A nanobody against a Tomitella pyridoxamine 5'-phosphate oxidase family protein

The target is a protein of the pyridoxamine 5'-phosphate oxidase family from Tomitella, possibly a single domain of it. Its binding site lies mostly on β-strands, where nonpolar side chains sit among polar and charged ones. The binder is a nanobody of 117 residues.

Target sequence: MTPEGTAADTTPTTLERALPRYGSAYLLTVSDAARPHVVEVSASLAAGLLEVGGHGRRSASNARARPEVTVLCPAVVPGGHALIVDGRASVAEDRLFLTVTRAILHRSGEPEASDVTAPGDAGRCVADCVELAFAHE

Starting nanobody: QVQLQESGGGLVQAGGSLRLSCAASGSIDSDYLVGWYRQAPGKQRELVAVIFGKGTVYADSVKGRFTISRDNAKNTVYLQMDSLRPEDTAVYYCNAQNVWDNGADYWGQGTQVTVSS

Co-folded model of the target and the binder:
């Protein structure tokens, strides 16, 4: 029996633990015209390989040409974290897989409303952002 | 350039087993997503199984009966097919994609699997 208080309040630290908490996912791809394309998808994880279902032909075409893509899972509750998974797409027939390169939990915040103290590189997490571990093996 | 050569196809009775091999001419290291696909006459080619690292994905129709595995030292990927059914009759193709280089996407010529009742 898992203690309810500790499990319910604990922010997950791995993608494997984070992903099942989300009820919806969106695949973001980039067209030849550099236009973002967004479609609701299903996402499931097997040892660092993320399978994306329901993405459609346009997403597959975009991902073949520009394989750096993102899956966004919106926050489940107001004020909660969204899950953002960056990866490189591999498309075979009508199946799409992501090799994960970065996974974060993100919640809106302003630097003045948070304890951001480190100089950041572009794309690094700051306040209200949690890097998640993942494994490809 | 990588060239893929499938082998191990043939005629087998329902309930039997076959093991397909996909040998690569160049290194297919841990950066490759490798998979088996099949195409029956008059049908679209469909996923059977893929492997990347320790991650595997199977089509629902073969889950529990087929096993994909990879031997990086031999540059070879295998598909063990057990409890074969007439519906598994198809040409089976190997595919290898480098996940960091979208131009590195290779297909074999296929091997025929025929399952008779």
């Amino acid at each position: 029996m898992t203690p309810e208080g500790t499990a319910a309040d604990t922010t997950p630290t791995t993608l494997e633990r984070a992903l099942p908490r989300y009820g919806s996912a969106y695949l973001l791809t980039v067209s030849d015209a550099a236009r973002p394309h967004v479609v609701e998808v299903s996402a499931s994880l097997a040892a660092g390989l993320l399978e994306v279902g329901g993405h459609g032909r346009r997403s597959a075409s975009n991902a073949r040409a520009r394989p750096e893509v993102t899956v966004l899972c919106p926050a489940v509750v107001p004020g909660g974290h969204a899950l953002i998974v960056d990866g490189r797409a591999s498309v075979a027939e009508d199946r799409l897989f992501l090799t994960v390169t970065r996974a974060i939990l993100h919640r809106s915040g302003e630097p003045e409303a948070s304890d951001v103290t480190a100089p950041g590189d572009a794309g690094r997490c700051v306040a209200d952002c949690v890097e998640l571990a993942f494994a490809h093996e | 350039q990588v060239q893929l050569q499938e082998s191990g196809g043939g005629l087998v009775q329902a309930g039997g087993s076959l093991r397909l091999s996909c040998a690569a001419s160049g290194s297919i290291d841990s950066d490759y997503l490798v998979g088996w696909y099949r195409q029956a006459p008059g049908k679209q080619r469909e996923l059977v199984a893929v492997i990347f690292g320790k991650g595997t994905v199977y089509a629902d129709s073969v889950k529990g009966r087929f096993t994909i595995s990879r031997d990086n030292a031999k540059n070879t990927v295998y598909l063990q097919m057990d409890s074969l059914r007439p519906e598994d009759t198809a040409v089976y193709y190997c595919n290898a994609q480098n996940v960091w280089d979208n131009g590195a996407d290779y297909w074999g010529q296929g091997t025929q699997v025929t399952v008779s009742s």

Numbering runs sequentially along each chain and follows no antibody scheme. All structures and binding changes described here are computed predictions, not observations.

At the outset, the nanobody's Leu33, Val50, Phe52 and Val57 cover the target's Leu49 and Phe97. Its framework Arg45 forms a salt bridge with target Glu93, and its CDR3 lies against target Arg88, Thr99 and Thr101. Each trial makes replacements in the best nanobody so far, called the parent.

1. The first trial puts serine in place of Phe52 and threonine in place of Val57, both in CDR2, and tyrosine in place of Asp101 in CDR3. Phe52 rests on target Leu49 and Thr99, Val57 rests on target Glu51 and Phe97, and Asp101 grazes target Arg88. It would seem that these replacements leave predicted affinity far lower. No reliable binding arrangement emerges. Stripping nonpolar cover from Leu49 and Phe97 is a plausible cause, though the three effects cannot be separated.

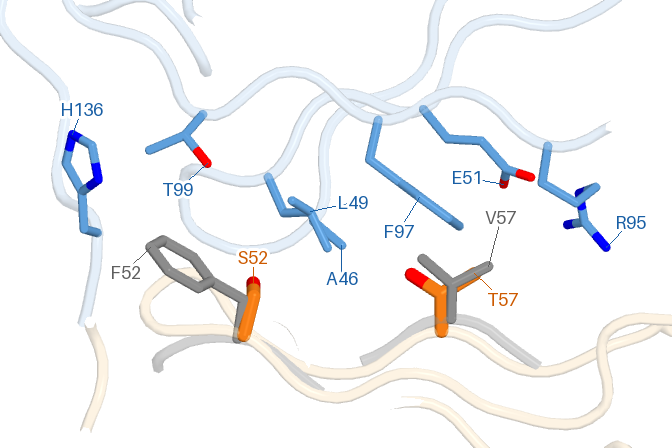
Thr57 and Ser52, overlaid on the parent's pose near target Leu49, Glu51, Phe97 and Thr99, with old side chains gray, new ones orange and target residues blue. Only one of the repeated predictions is pictured each time, with dashes for its possible hydrogen bonds; the text counts only contacts that most of the models share.

2. Asparagine goes in place of Gly55, leucine in place of Thr56 and aspartate in place of Asn102. The first two positions, in CDR2, brush the target around Ala46, while Asn102 lies against target Pro67. The combination is expected to weaken binding greatly. The complex is too uncertain to read, but a side chain at 55 may crowd the target, or a charge at 102 may be poorly accommodated.

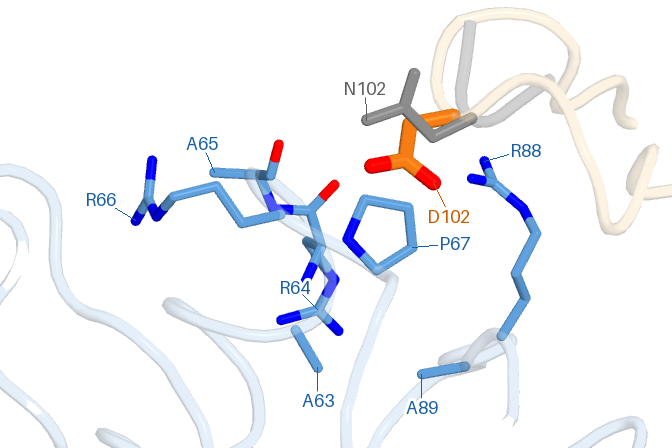
Asp102 in place of asparagine, overlaid on the parent's pose near target Arg64, Pro67 and Arg88.

3. This trial has tyrosine in place of both Phe52 and Trp100, and threonine in place of Asn102. Phe52 meets target Leu49 and Thr99, Trp100 spans target Arg88, Thr99 and Thr101, and Asn102 meets target Pro67. In the prediction, the set seems to hurt binding. Its placement is uncertain. Tyrosine brings a hydroxyl toward nonpolar surface at 52 and offers a smaller ring at 100, and either could be costly.

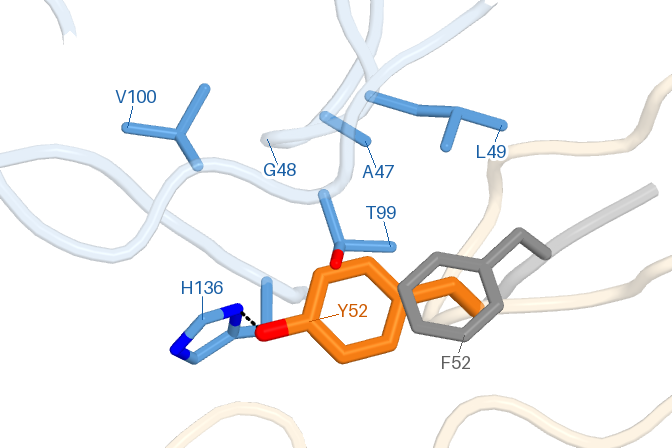
Tyr52 in place of phenylalanine, near target Leu49, Thr99 and His136.

4. Serine goes in place of Gln97, a CDR3 residue in light contact with target Ser90, Val91 and Ala92. It would seem that this alone leaves computed affinity much lower, with no dependable pose. Such light contacts hardly explain the loss. Serine may be too short to reach the target strand or to support its own loop.

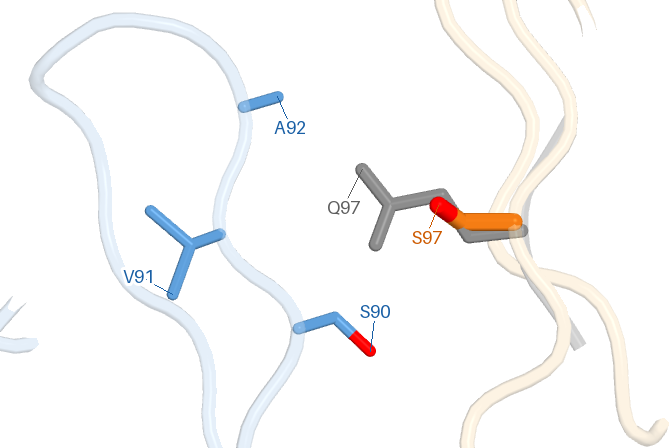
Ser97 in place of glutamine, overlaid on the parent's pose beside target Ser90, Val91 and Ala92.

5. Isoleucine goes in place of Phe52, arginine in place of Lys54 and lysine in place of Asn102. The old residues lie, respectively, on target Leu49 and Thr99, on Glu137, and on Pro67. The trio is expected to weaken binding severely, and the nanobody finds no well-defined position. Lys102 would bring positive charge near target Arg64 and Arg88, but the other replacements could equally be responsible.

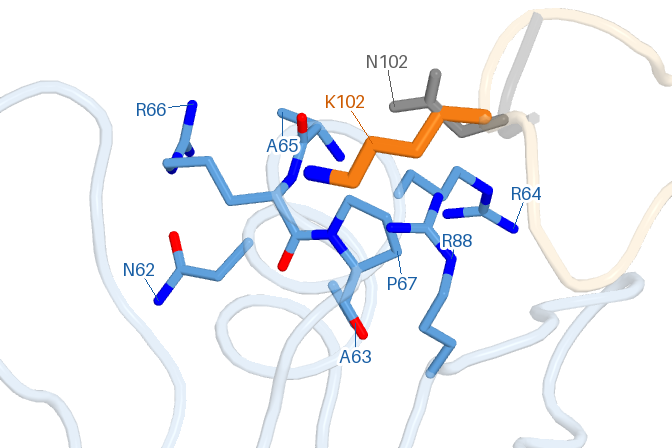
Lys102 in place of asparagine, overlaid on the parent's pose near target Arg64, Pro67 and Arg88.

6. Isoleucine goes in place of Thr56, which only skims target Ala46. This replacement seems to help modelled binding greatly, and the variant becomes the parent. Ile56 touches Ala46 just as lightly, so the contacts do not account for the gain. Isoleucine keeps threonine's β-branched shape without the hydroxyl and may help settle CDR2.

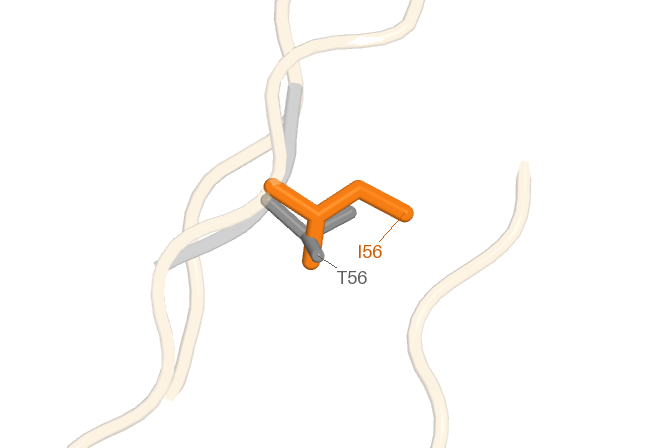
Ile56 in place of threonine, with no target residue near enough to draw.

7. Aspartate goes in place of Leu33, the CDR1 residue seated on target Leu49 and Phe97. It would seem that this leaves predicted affinity far lower. No trustworthy complex results. A carboxylate between two hydrophobic side chains would probably lose its water without gaining a polar partner.

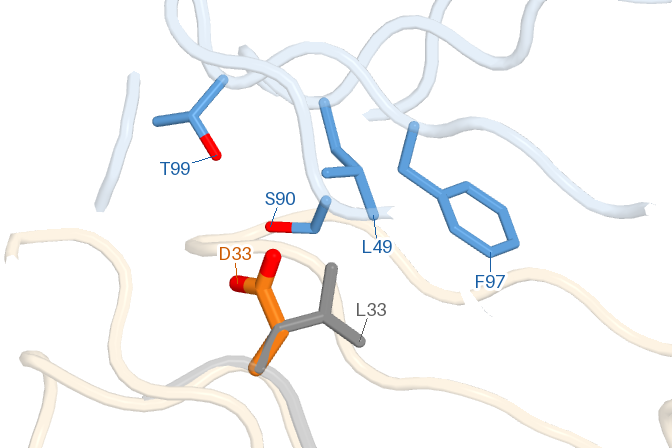
Asp33 in place of leucine, overlaid on the parent's pose near target Leu49 and Phe97.

8. Proline goes in place of Gly53, serine in place of Asp101 and glutamine in place of Asn102. Gly53 brushes target His136 and Glu137, and Asp101 brushes target Arg88. In this parent, Asn102 lies on target Pro67 and hydrogen-bonds to the backbone of Arg64. The set is expected to weaken binding sharply, and its pose is unresolved. Proline may distort the CDR2 turn, or the longer glutamine may misplace the hydrogen bond.

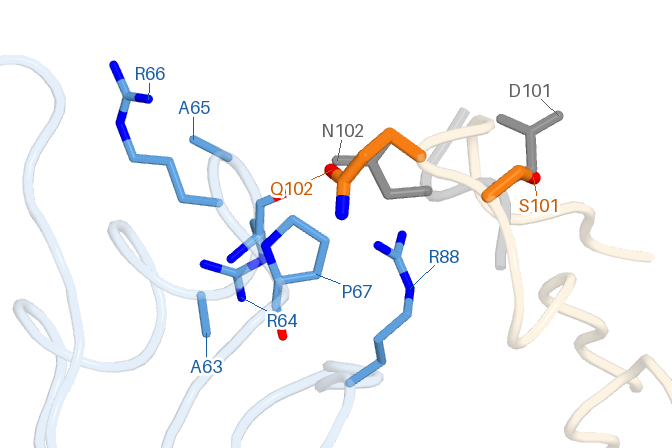
Gln102 and Ser101, overlaid on the parent's pose near target Arg64, Pro67 and Arg88.

9. Leucine goes in place of Phe52, which rests on target Leu49 and Thr99. By the prediction, this seems to help binding, and Leu52 joins Ile56 in the parent. It keeps both contacts, although the binder's Asn102 stops resting on target Pro67. An aromatic ring thus appears unnecessary, and a smaller nonpolar side chain may fit more comfortably. The isoleucine of trial 5 came with other replacements, so it offers no clean comparison.

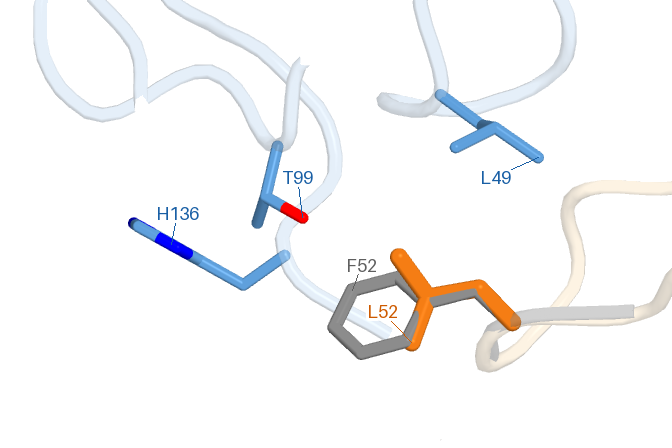
Leu52 in place of phenylalanine, near target Leu49, Thr99 and His136.

10. Glutamate goes in place of Leu33, methionine in place of Ile56 and leucine in place of Gln97. Leu33 meets target Leu49, Ile56 grazes target Ala46, and Gln97 here hydrogen-bonds to the backbone of target Val91. It would seem that these leave computed affinity much lower, with no credible arrangement. Glu33 repeats the acidic character of trial 7, and a leucine side chain at 97 cannot hydrogen-bond, so there are at least two likely causes.

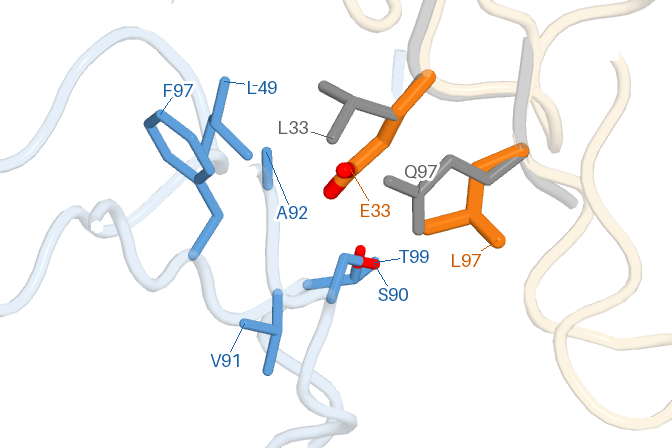
Glu33 and Leu97, overlaid on the parent's pose near target Leu49, Val91 and Phe97.

11. This trial puts asparagine in place of Ser30, threonine in place of Asn102 and arginine in place of Gly103. Only Asn102 has steady contacts, hydrogen-bonding to target Arg88 and the backbone of Arg64. The set is expected to leave binding about as it is, and the parent stays. Thr102 merely brushes Pro67 and Arg88, while Asn30 and Arg103 find no lasting partner. Binder Val99 gains packing on Arg88, but Lys54 leaves target Glu137 and Trp100 leaves target Thr99. The hydrogen bonds at 102 seem dispensable, or their loss is offset.

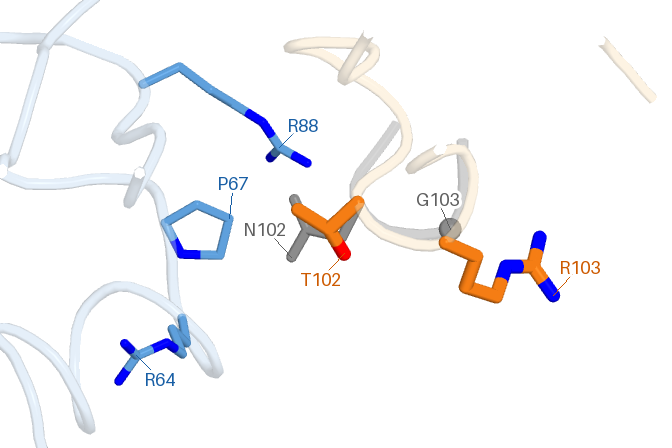
Thr102 and Arg103 in place of asparagine and glycine, with target Arg64, Pro67 and Arg88.

12. Asparagine alone goes in place of Ser30, a CDR1 residue with no steady hold on the target. This seems not to matter for predicted binding, and the parent is unchanged. Asn30 also lacks a steady contact, as suits a mild polar exchange at the rim.

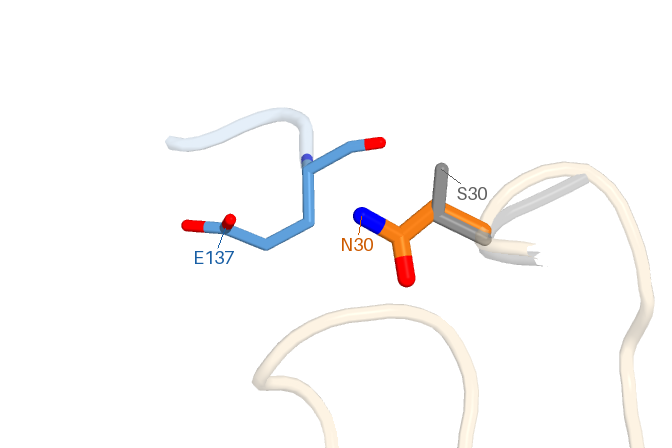
Asn30 in place of serine, with target Glu137.

13. Phenylalanine returns in place of Leu52, with aspartate in place of Gly53 and alanine in place of Gly55. Leu52 rests on target Leu49 and Thr99, Gly53 skims target Glu137, and Gly55 skims target Ala46, Ala47 and Leu49. It would seem that the set leaves modelled affinity lower. Phe52 keeps leucine's partners, Asp53 grazes His136 and Glu137, and Ala55 settles on Ala46 and Leu49. Binder Asn102 regains target Pro67, while binder Leu47 loses target Phe97. Undoing trial 9 probably contributes, as may placing an acid near Glu137.

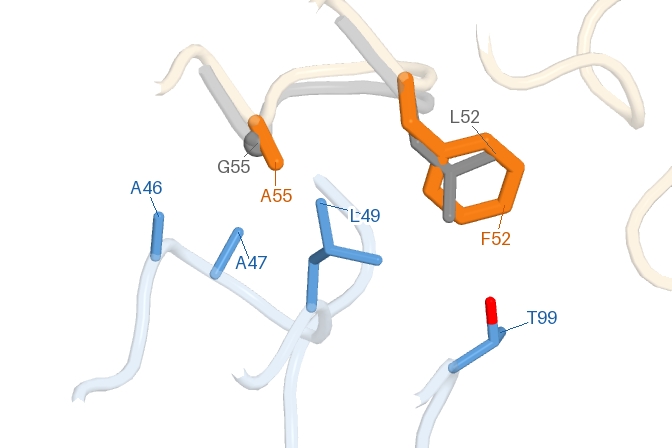
Phe52 and Ala55 in place of leucine and glycine, near target Ala46, Leu49 and Thr99.

14. Proline goes in place of Gly55, phenylalanine in place of Tyr58 and valine in place of Ala59. Gly55 lightly meets target Ala46, Ala47 and Leu49, and the other two graze target Arg95. Together they are expected to weaken binding greatly, and no firm pose is found. Proline may force an unsuitable backbone shape on CDR2, though its effect is not isolated.

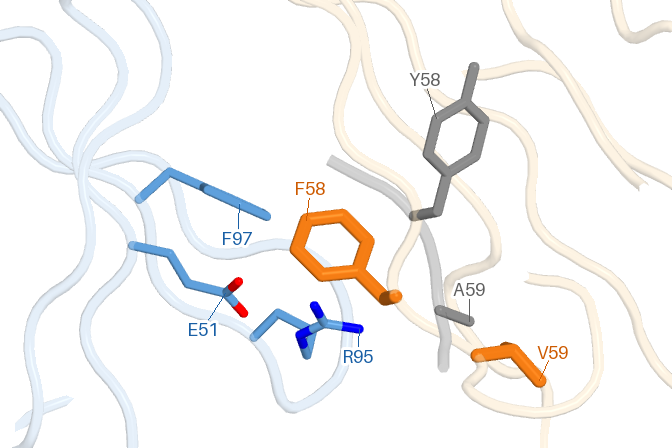
Phe58 and Val59, overlaid on the parent's pose near target Glu51, Arg95 and Phe97.

15. Leucine goes in place of Gly55, beside target Ala46, Ala47 and Leu49. In the computation, this seems to hurt binding severely, leaving the nanobody's position in doubt. Since alanine fits here in trial 13, the likely problem is bulk, which would also be consistent with the asparagine of trial 2.

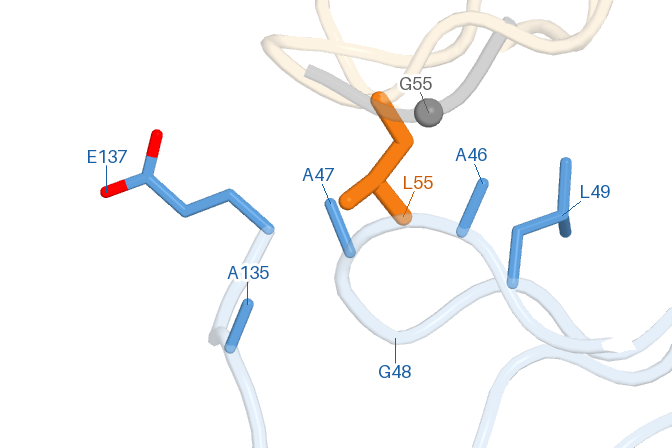
Leu55 in place of glycine, near target Ala46, Ala47 and Leu49.

16. Asparagine goes in place of both Ser30 and Asp105, and alanine in place of Gly55. Ser30 and the CDR3 residue Asp105 lack steady contacts, while Gly55 brushes target Ala46, Ala47 and Leu49. It would seem that the set leaves predicted affinity higher, and all three are kept. Ala55 nestles against Ala46 and Leu49, Asn30 now rests on target Glu137, and Asn105 has no steady partner. A methyl group filling a small gap is a reasonable explanation. However, Ala55 also appears in the less favorable trial 13, Asn30 alone is neutral, and Asn105 is never tested alone, so the credit remains shared.

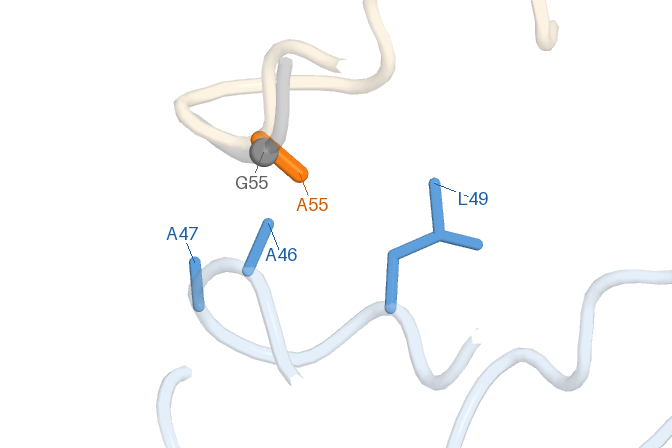
Ala55 in place of glycine, near target Ala46, Ala47 and Leu49.

The best design overall comes from trial 16 and differs from the start by Asn30, Leu52, Ala55, Ile56 and Asn105. It is predicted to bind far better than the starting nanobody, through a confidently modelled interface.

Final nanobody: QVQLQESGGGLVQAGGSLRLSCAASGSIDNDYLVGWYRQAPGKQRELVAVILGKAIVYADSVKGRFTISRDNAKNTVYLQMDSLRPEDTAVYYCNAQNVWDNGANYWGQGTQVTVSS

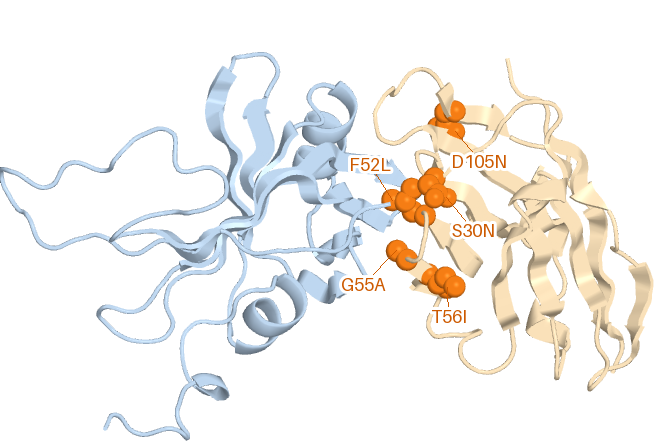
The whole final complex, with the target pale blue, the nanobody pale orange and the side chains that differ from the start as orange spheres.

The predictions favor nonpolar cover for the target's Leu49 and Phe97, supplied by the binder's Leu33, Leu47, Val50, Leu52, Ala55 and Val57. Leucine is preferred to phenylalanine at 52, and position 55 accepts a very small side chain. Isoleucine is preferred to threonine at 56, for reasons the contacts leave open.

Around this patch, the favored design keeps Gln97 hydrogen-bonded to the backbone of target Val91. Binder Val99 and Trp100 make backbone hydrogen bonds to target Arg88, with the tryptophan ring across Arg88, Thr99 and Thr101. Framework Tyr37 and Arg45 hold target Glu93, although neither is tested by replacement. Binder positions 30, 102 and 103 appear more tolerant.

The clearest things to avoid, by these predictions, are an acid at binder position 33, bulk at 55 and shortening Gln97 to serine. Proline at 53 or 55 is also suspect, though only on the evidence of combined replacements.